The starting design is a nanobody set against an RNase H type-1 domain-containing protein from Jeotgalibaca.

Target sequence: MIRLFIDGGSNPKKQCSSIGILLINNGRQTQIGQKLANYVDNHQAEYLALIKSLELLIENELTEQLILCHSDSKMLVDAVNKHYTSNDKYKYLLEKLLSLLQHFSNFHLKWISEKENRGAHELAKQALYSK

Starting nanobody: QVQLVESGGGLVQPGRSLRLSCAASGYTLSRSGMAWYRQAPGKQRELVASIVGRGFTDYADSVKGRFTISRDNGKNTVYLQMNSLKPEDTAVYYCNVGSLDYWGQGTQVTVSS

Predicted starting complex, target first:
Amino acid sequence: MIRLFIDGGSNPKKQCSSIGILLINNGRQTQIGQKLANYVDNHQAEYLALIKSLELLIENELTEQLILCHSDSKMLVDAVNKHYTSNDKYKYLLEKLLSLLQHFSNFHLKWISEKENRGAHELAKQALYSK
Amino acid sequence: QVQLVESGGGLVQPGRSLRLSCAASGYTLSRSGMAWYRQAPGKQRELVASIVGRGFTDYADSVKGRFTISRDNGKNTVYLQMNSLKPEDTAVYYCNVGSLDYWGQGTQVTVSS
């Protein structure tokens, strides 16, 4: 079983964005904080955090396991579980996510509070201001 | 800095083929997620093909069997082979690094008699 925590960071004033990923596999943690090449809004950063997470899991051939993914973004969780967003701005990202998800046998995305997502949040925050 | 340079677009007749290239610098493509998107006039950008990991690929239904995405890690380049082109394939084609949301300038493909 894999536990996955994701968060996006975005600072419109400084025009920077980031993602944070905490992946727990049999007690082993992988922590990723990554500054994005371009500014994106906070919702786009949330999508990109999940995209990166799925790509890493595919890369490491971990798609056949039970994966419990946690996000504090209701918009992301709703869009992925419904396979639909009415906001044209995010459709291209949702298309990418749904394409990646076809490779997974047992993937679940659950909403959690920001308080419960501190690990991924801190990774995104630290990366947001990195060089 | 990440830099993506698309090439290989042009004007072709229906039924013909084109091969698009996307060369990356400032980012290593091996095992990373890359995608081709396209945007026709007045339409939303749509995912065409993607490649991730050791060569896991996905295609839009409209291009399955006609288009092939591939990657040459030695040249840090992703390709889109487009066979049996149709007028509805007319669009600007963009390559994209998925997890960075970075885009090239695009290359125009026009399929017309």

Residues are numbered sequentially along each chain, not by an antibody scheme. The structures and binding effects described here all come from prediction, and none has been measured.

The nanobody rests on a largely helical surface. Its CDR2 loop meets the target's Glu55, Ile58, Glu61, Ser99 and His103, while CDR3 reaches Asn38, Val40, Leu48, Lys52 and Tyr92. The framework also takes part: binder Tyr37 and Trp103 lie against target Tyr92, and Gln44 and Leu47 hydrogen-bond to target Asp88 and Glu95, respectively.

## Ser99Asn

What happens when binder Ser99, which rests against target Lys52 in CDR3, becomes asparagine? Predicted binding is much weaker. The mutant has no reliable placement on the target, perhaps because this spot lacks room for the larger amide.

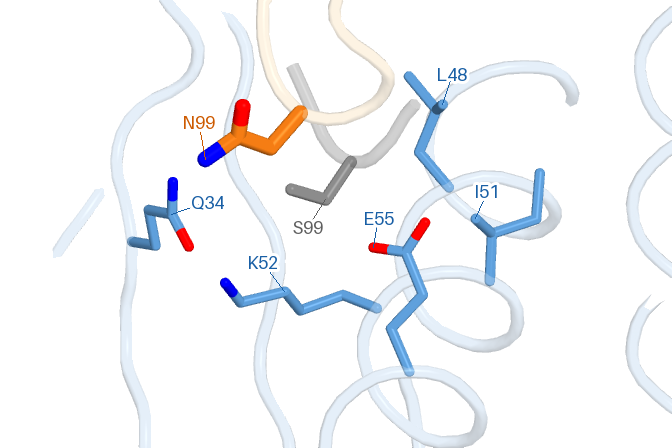
Ser99Asn near target Lys52 and Glu55, with the old side chain gray, the new one orange and target residues blue. Dashes in these pictures mark polar contacts in a single prediction; the description keeps to bonds found in a majority of the models.

## Phe56Arg

Binder Phe56 in CDR2 lies against target Ile58 and His103, so how does Phe56Arg fare? It is predicted to strengthen binding, and this mutant becomes the best design so far. Arginine keeps only the His103 contact. A flexible, charged side chain may suit a partly exposed site, though the contacts alone do not explain the gain.

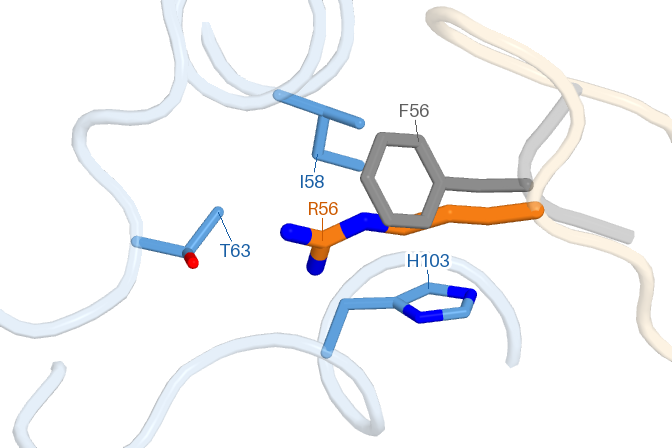
Phe56Arg with target Ile58, Thr63 and His103.

## Met34Ser and Asp58Tyr

Binder Met34 in CDR1 grazes target Lys96, and Asp58 in CDR2 hydrogen-bonds to target Ser99 and His103. What do Met34Ser and Asp58Tyr do together? Predicted binding is stronger, and both are carried forward.

Ser34 still only brushes Lys96, while Tyr58 trades the hydrogen bonds for packing against target Ser99 and Gln102. Binder Arg54 and Gly98 gain backbone hydrogen bonds to target Glu59 and Lys52, respectively, although Val52 and Asp101 each lose a packing contact. The ring may cover the helix well, but neither mutation can be credited alone.

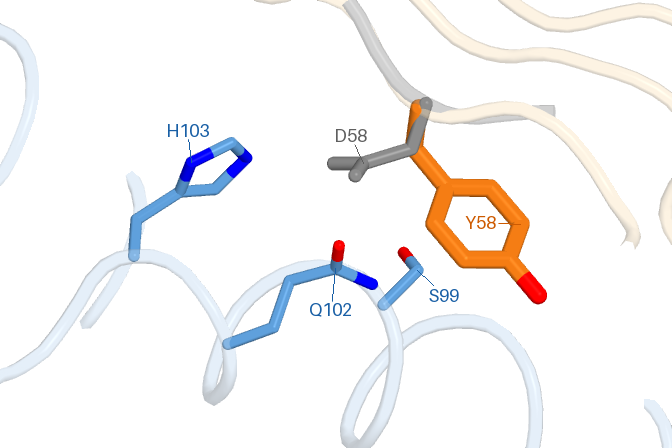
Asp58Tyr with target Ser99, Gln102 and His103.

## Ser50Gly and Leu100Lys

How does the interface respond to Ser50Gly with Leu100Lys? Binder Ser50 in CDR2 skims target Lys96 and Ser99, and binder Leu100 in CDR3 nestles against target Leu48 and Lys96. The pair is computed to be strongly unfavorable, leaving the binding arrangement uncertain. A positive charge in a greasy site beside Lys96 is a plausible cause, but glycine could also loosen the binder.

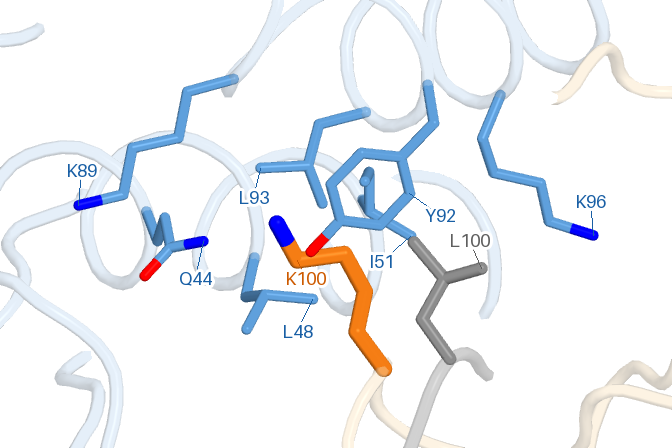
Leu100Lys, overlaid on the earlier design's pose, near target Leu48, Tyr92, Leu93 and Lys96.

## Gly53Tyr

Binder Gly53 in CDR2 hydrogen-bonds through its backbone to target Glu59. What follows from Gly53Tyr? Predicted binding is far weaker, and no dependable complex emerges. The loop may need glycine's backbone freedom or its small size here.

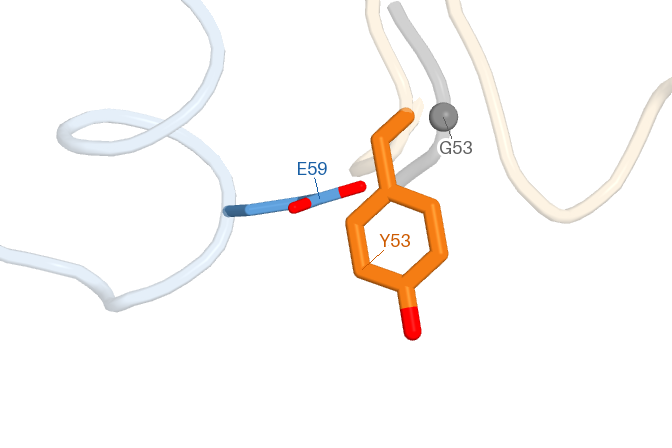
Gly53Tyr beside target Glu59.

## Val52Leu

What does one extra carbon do at binder Val52, which sits against target Ile58? Val52Leu is predicted to weaken binding sharply, and the model cannot settle on a fit. Both residues are hydrophobic, so shape is the likely issue: leucine reaches farther and may push CDR2 off the helix.

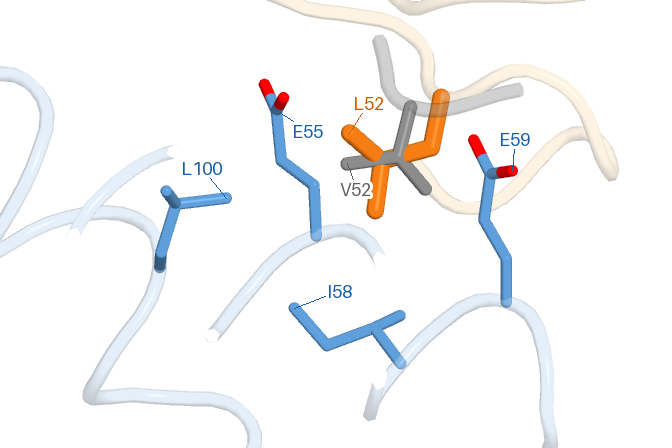
Val52Leu with target Glu55, Ile58, Glu59 and Leu100.

## Leu100Tyr

Binder Leu100 touches target Leu48 and Lys96, so what does Leu100Tyr bring? The change is computed to be highly unfavorable.

Tyrosine contacts target Val40, Leu48, Tyr92 and Leu93 and hydrogen-bonds to Tyr92, while binder Arg31 gains a salt bridge to target Glu59. However, the backbone hydrogen bonds from binder Arg54 to Glu59 and Gly98 to Lys52 disappear. The ring may find room only by shifting the loops, so more local contacts need not mean a better fit.

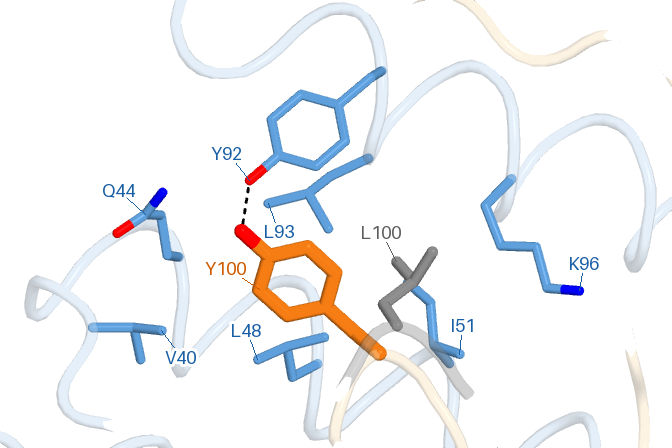
Leu100Tyr among target Val40, Leu48, Tyr92, Leu93 and Lys96.

## Ser50Arg

What if binder Ser50, in light contact with target Lys96 and Ser99, becomes arginine? Predicted binding is much weaker, with no trustworthy docking. A long cation may crowd the interface and repel Lys96.

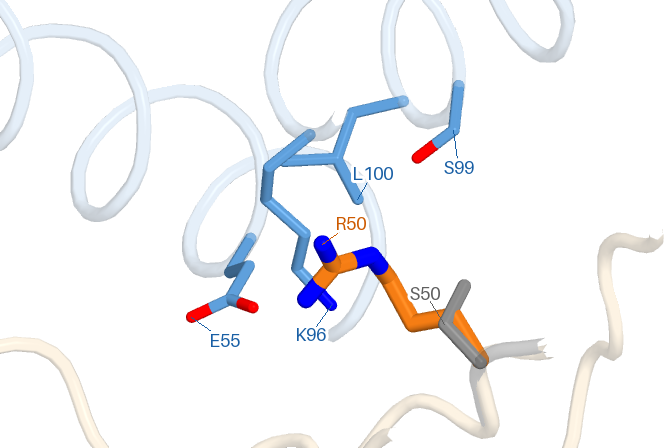
Ser50Arg, overlaid on the earlier design's pose, near target Glu55, Lys96, Ser99 and Leu100.

## Gly53Met

How does Gly53Met fare at the binder glycine whose backbone bonds to target Glu59? It is predicted to weaken binding greatly. As with tyrosine, the complex is poorly defined, suggesting that even a flexible side chain is too much here.

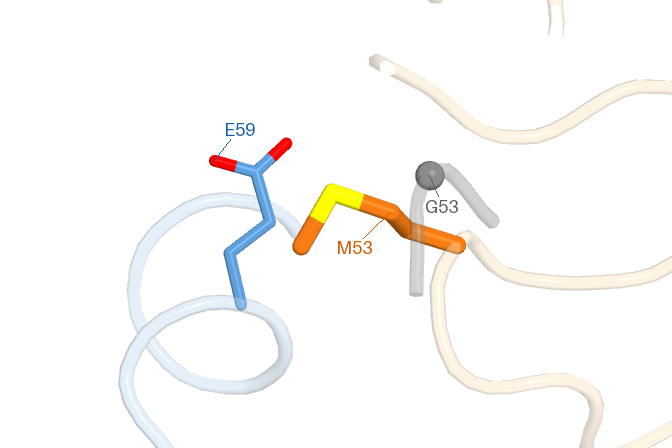
Gly53Met beside target Glu59.

## Arg56Tyr and Asp101Val

Binder Arg56 lies against target His103. Binder Asp101 in CDR3 now touches target Ala37, bonds through its backbone to Asn38 and forms a salt bridge with Lys52. What do Arg56Tyr and Asp101Val do together? Predicted binding is far weaker, and no convincing orientation is found. Valine cannot keep the salt bridge, a likely cost, though tyrosine may share the blame.

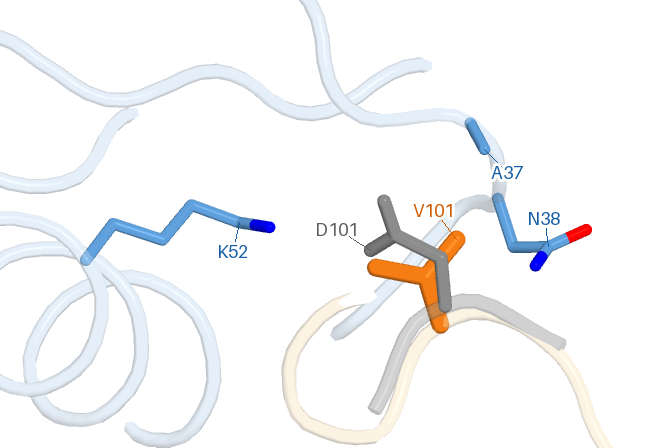
Asp101Val, overlaid on the earlier design's pose, near target Ala37, Asn38 and Lys52.

## Ser34Thr and Ser99Val

What comes of pairing Ser34Thr with Ser99Val? Binder Ser34 grazes target Lys96, and binder Ser99 now hydrogen-bonds to target Glu55. The combination is computed to be very unfavorable, leaving the nanobody's position unresolved. Valine removes the hydroxyl and, like asparagine earlier, adds bulk, but threonine's part cannot be separated out.

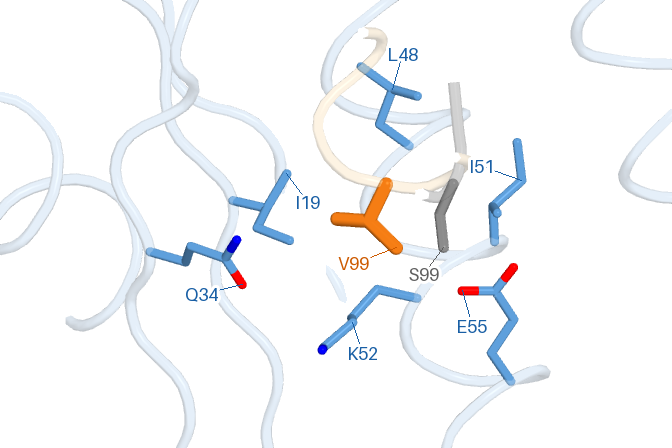
Ser99Val near target Leu48, Ile51, Lys52 and Glu55.

## Arg54Phe

Binder Arg54 in CDR2 packs against target Glu59 and hydrogen-bonds with it, so how does Arg54Phe compare? Predicted binding is weaker. Phenylalanine only brushes Glu59 and Glu61, although binder Val52 gains contact with target Leu100 and Thr57 bonds to target Gln102. An uncharged ring is probably a poor partner for this acidic patch.

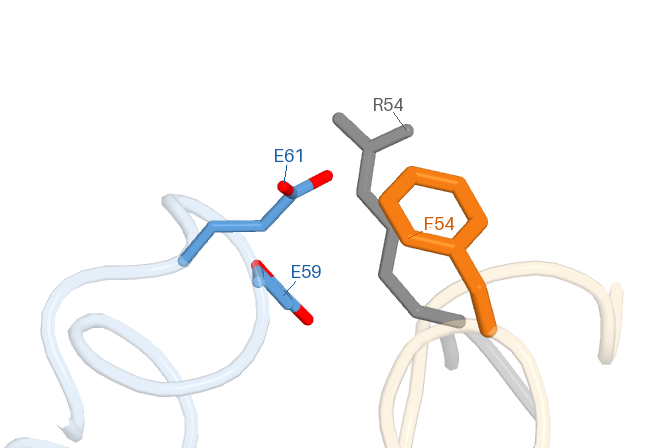
Arg54Phe with target Glu59 and Glu61.

## Asp101Glu

What happens when binder Asp101, which contacts target Ala37, Asn38 and Lys52, grows by one methylene? Asp101Glu is predicted to strengthen binding greatly and gives the new best design so far.

Glutamate keeps the Lys52 salt bridge and the Asn38 bond, packs against Leu36 and Lys52, and hydrogen-bonds to the backbone of Ala37. Binder Gly33 gains a backbone bond to target Glu55 and binder Leu100 reaches target Tyr92, while Arg54 loses the bond from its own backbone to Glu59. The extra length probably lets one acid serve both the lysine and the neighboring target loop.

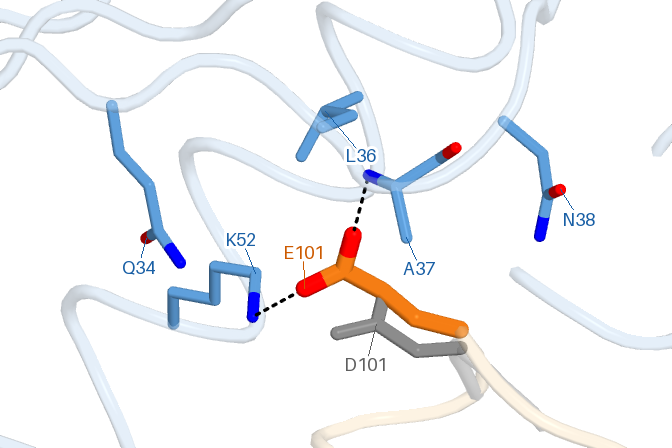
Asp101Glu with target Leu36, Ala37, Asn38 and Lys52.

## Arg54Asn and Tyr58Lys

Binder Arg54 now bonds to the backbone of target Glu59 and forms a salt bridge with Glu61, while Tyr58 covers target Ser99 and Gln102. How do Arg54Asn and Tyr58Lys fare together? They are computed to be unfavorable. Asparagine bonds to the backbone of target Ile58 and touches Glu59, and lysine lies along Gln102 and His103. Losing the salt bridge, the ring or both could explain the decline.

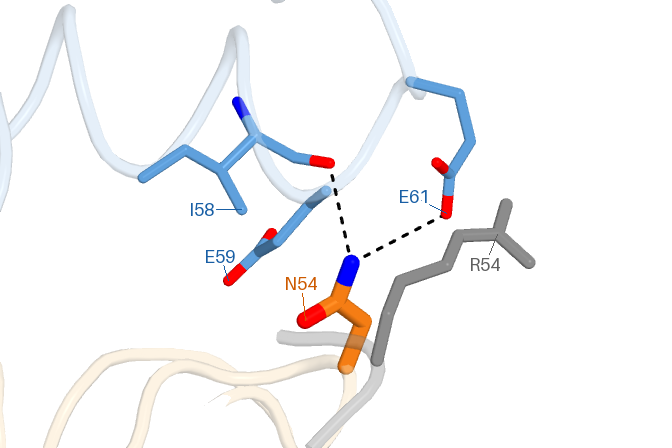
Arg54Asn with target Ile58, Glu59 and Glu61.

## Gly53Ala and Leu100Ile

What do two modest changes, Gly53Ala and Leu100Ile, produce? Binder Gly53 now skims target Ile58 and Glu59, and binder Leu100 sits against target Tyr92, Leu93 and Lys96. Predicted binding is weaker. Alanine makes no lasting contact, isoleucine adds target Leu48 to leucine's partners, and binder Gly33 loses its bond to target Glu55. A cost from alanine would fit the other Gly53 mutants, but isoleucine's branching may also matter.

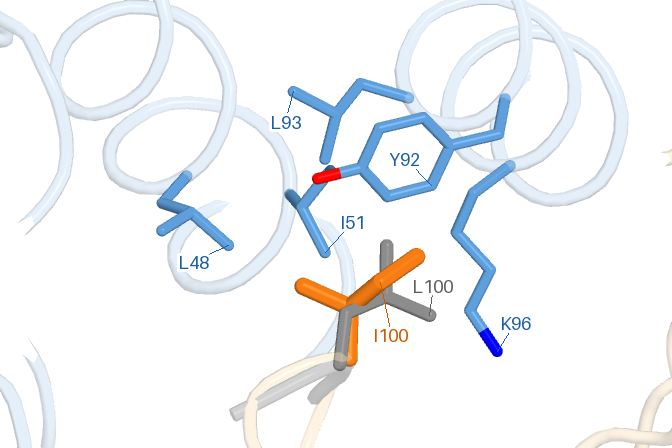
Leu100Ile among target Leu48, Tyr92, Leu93 and Lys96.

## What the target favors

The best design overall carries Met34Ser, Phe56Arg, Asp58Tyr and Asp101Glu. Its predicted binding is much stronger than the starting nanobody's, and its interface is modelled with confidence.

Final nanobody: QVQLVESGGGLVQPGRSLRLSCAASGYTLSRSGSAWYRQAPGKQRELVASIVGRGRTYYADSVKGRFTISRDNGKNTVYLQMNSLKPEDTAVYYCNVGSLEYWGQGTQVTVSS

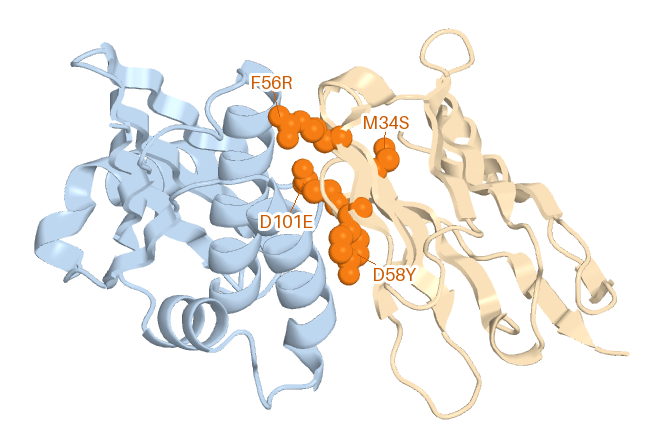
The final complex, with the target pale blue, the binder pale orange and side chains that differ from the start as orange spheres.

In CDR3, the predictions favor a long acid at binder position 101, reaching target Lys52 and the Leu36 to Asn38 loop. Beside it, they favor leucine at 100 against target Tyr92, Leu93 and Lys96, and a small hydroxyl at 99 facing Glu55.

In CDR2, they favor compact valine at 52 against target Ile58, glycine at 53, arginine at 54 by Glu59 and Glu61, and arginine at 56 by His103. Tyr58 and CDR1's Ser34 are supported only as a pair. Binder framework residues Tyr37, Gln44, Leu47 and Trp103 keep their contacts with target Asp88, Tyr92 and Glu95, but are never varied.

The predictions argue against added bulk at binder positions 50, 52, 53, 99 and 100, and against removing the charge at 54 or, less certainly, at 101.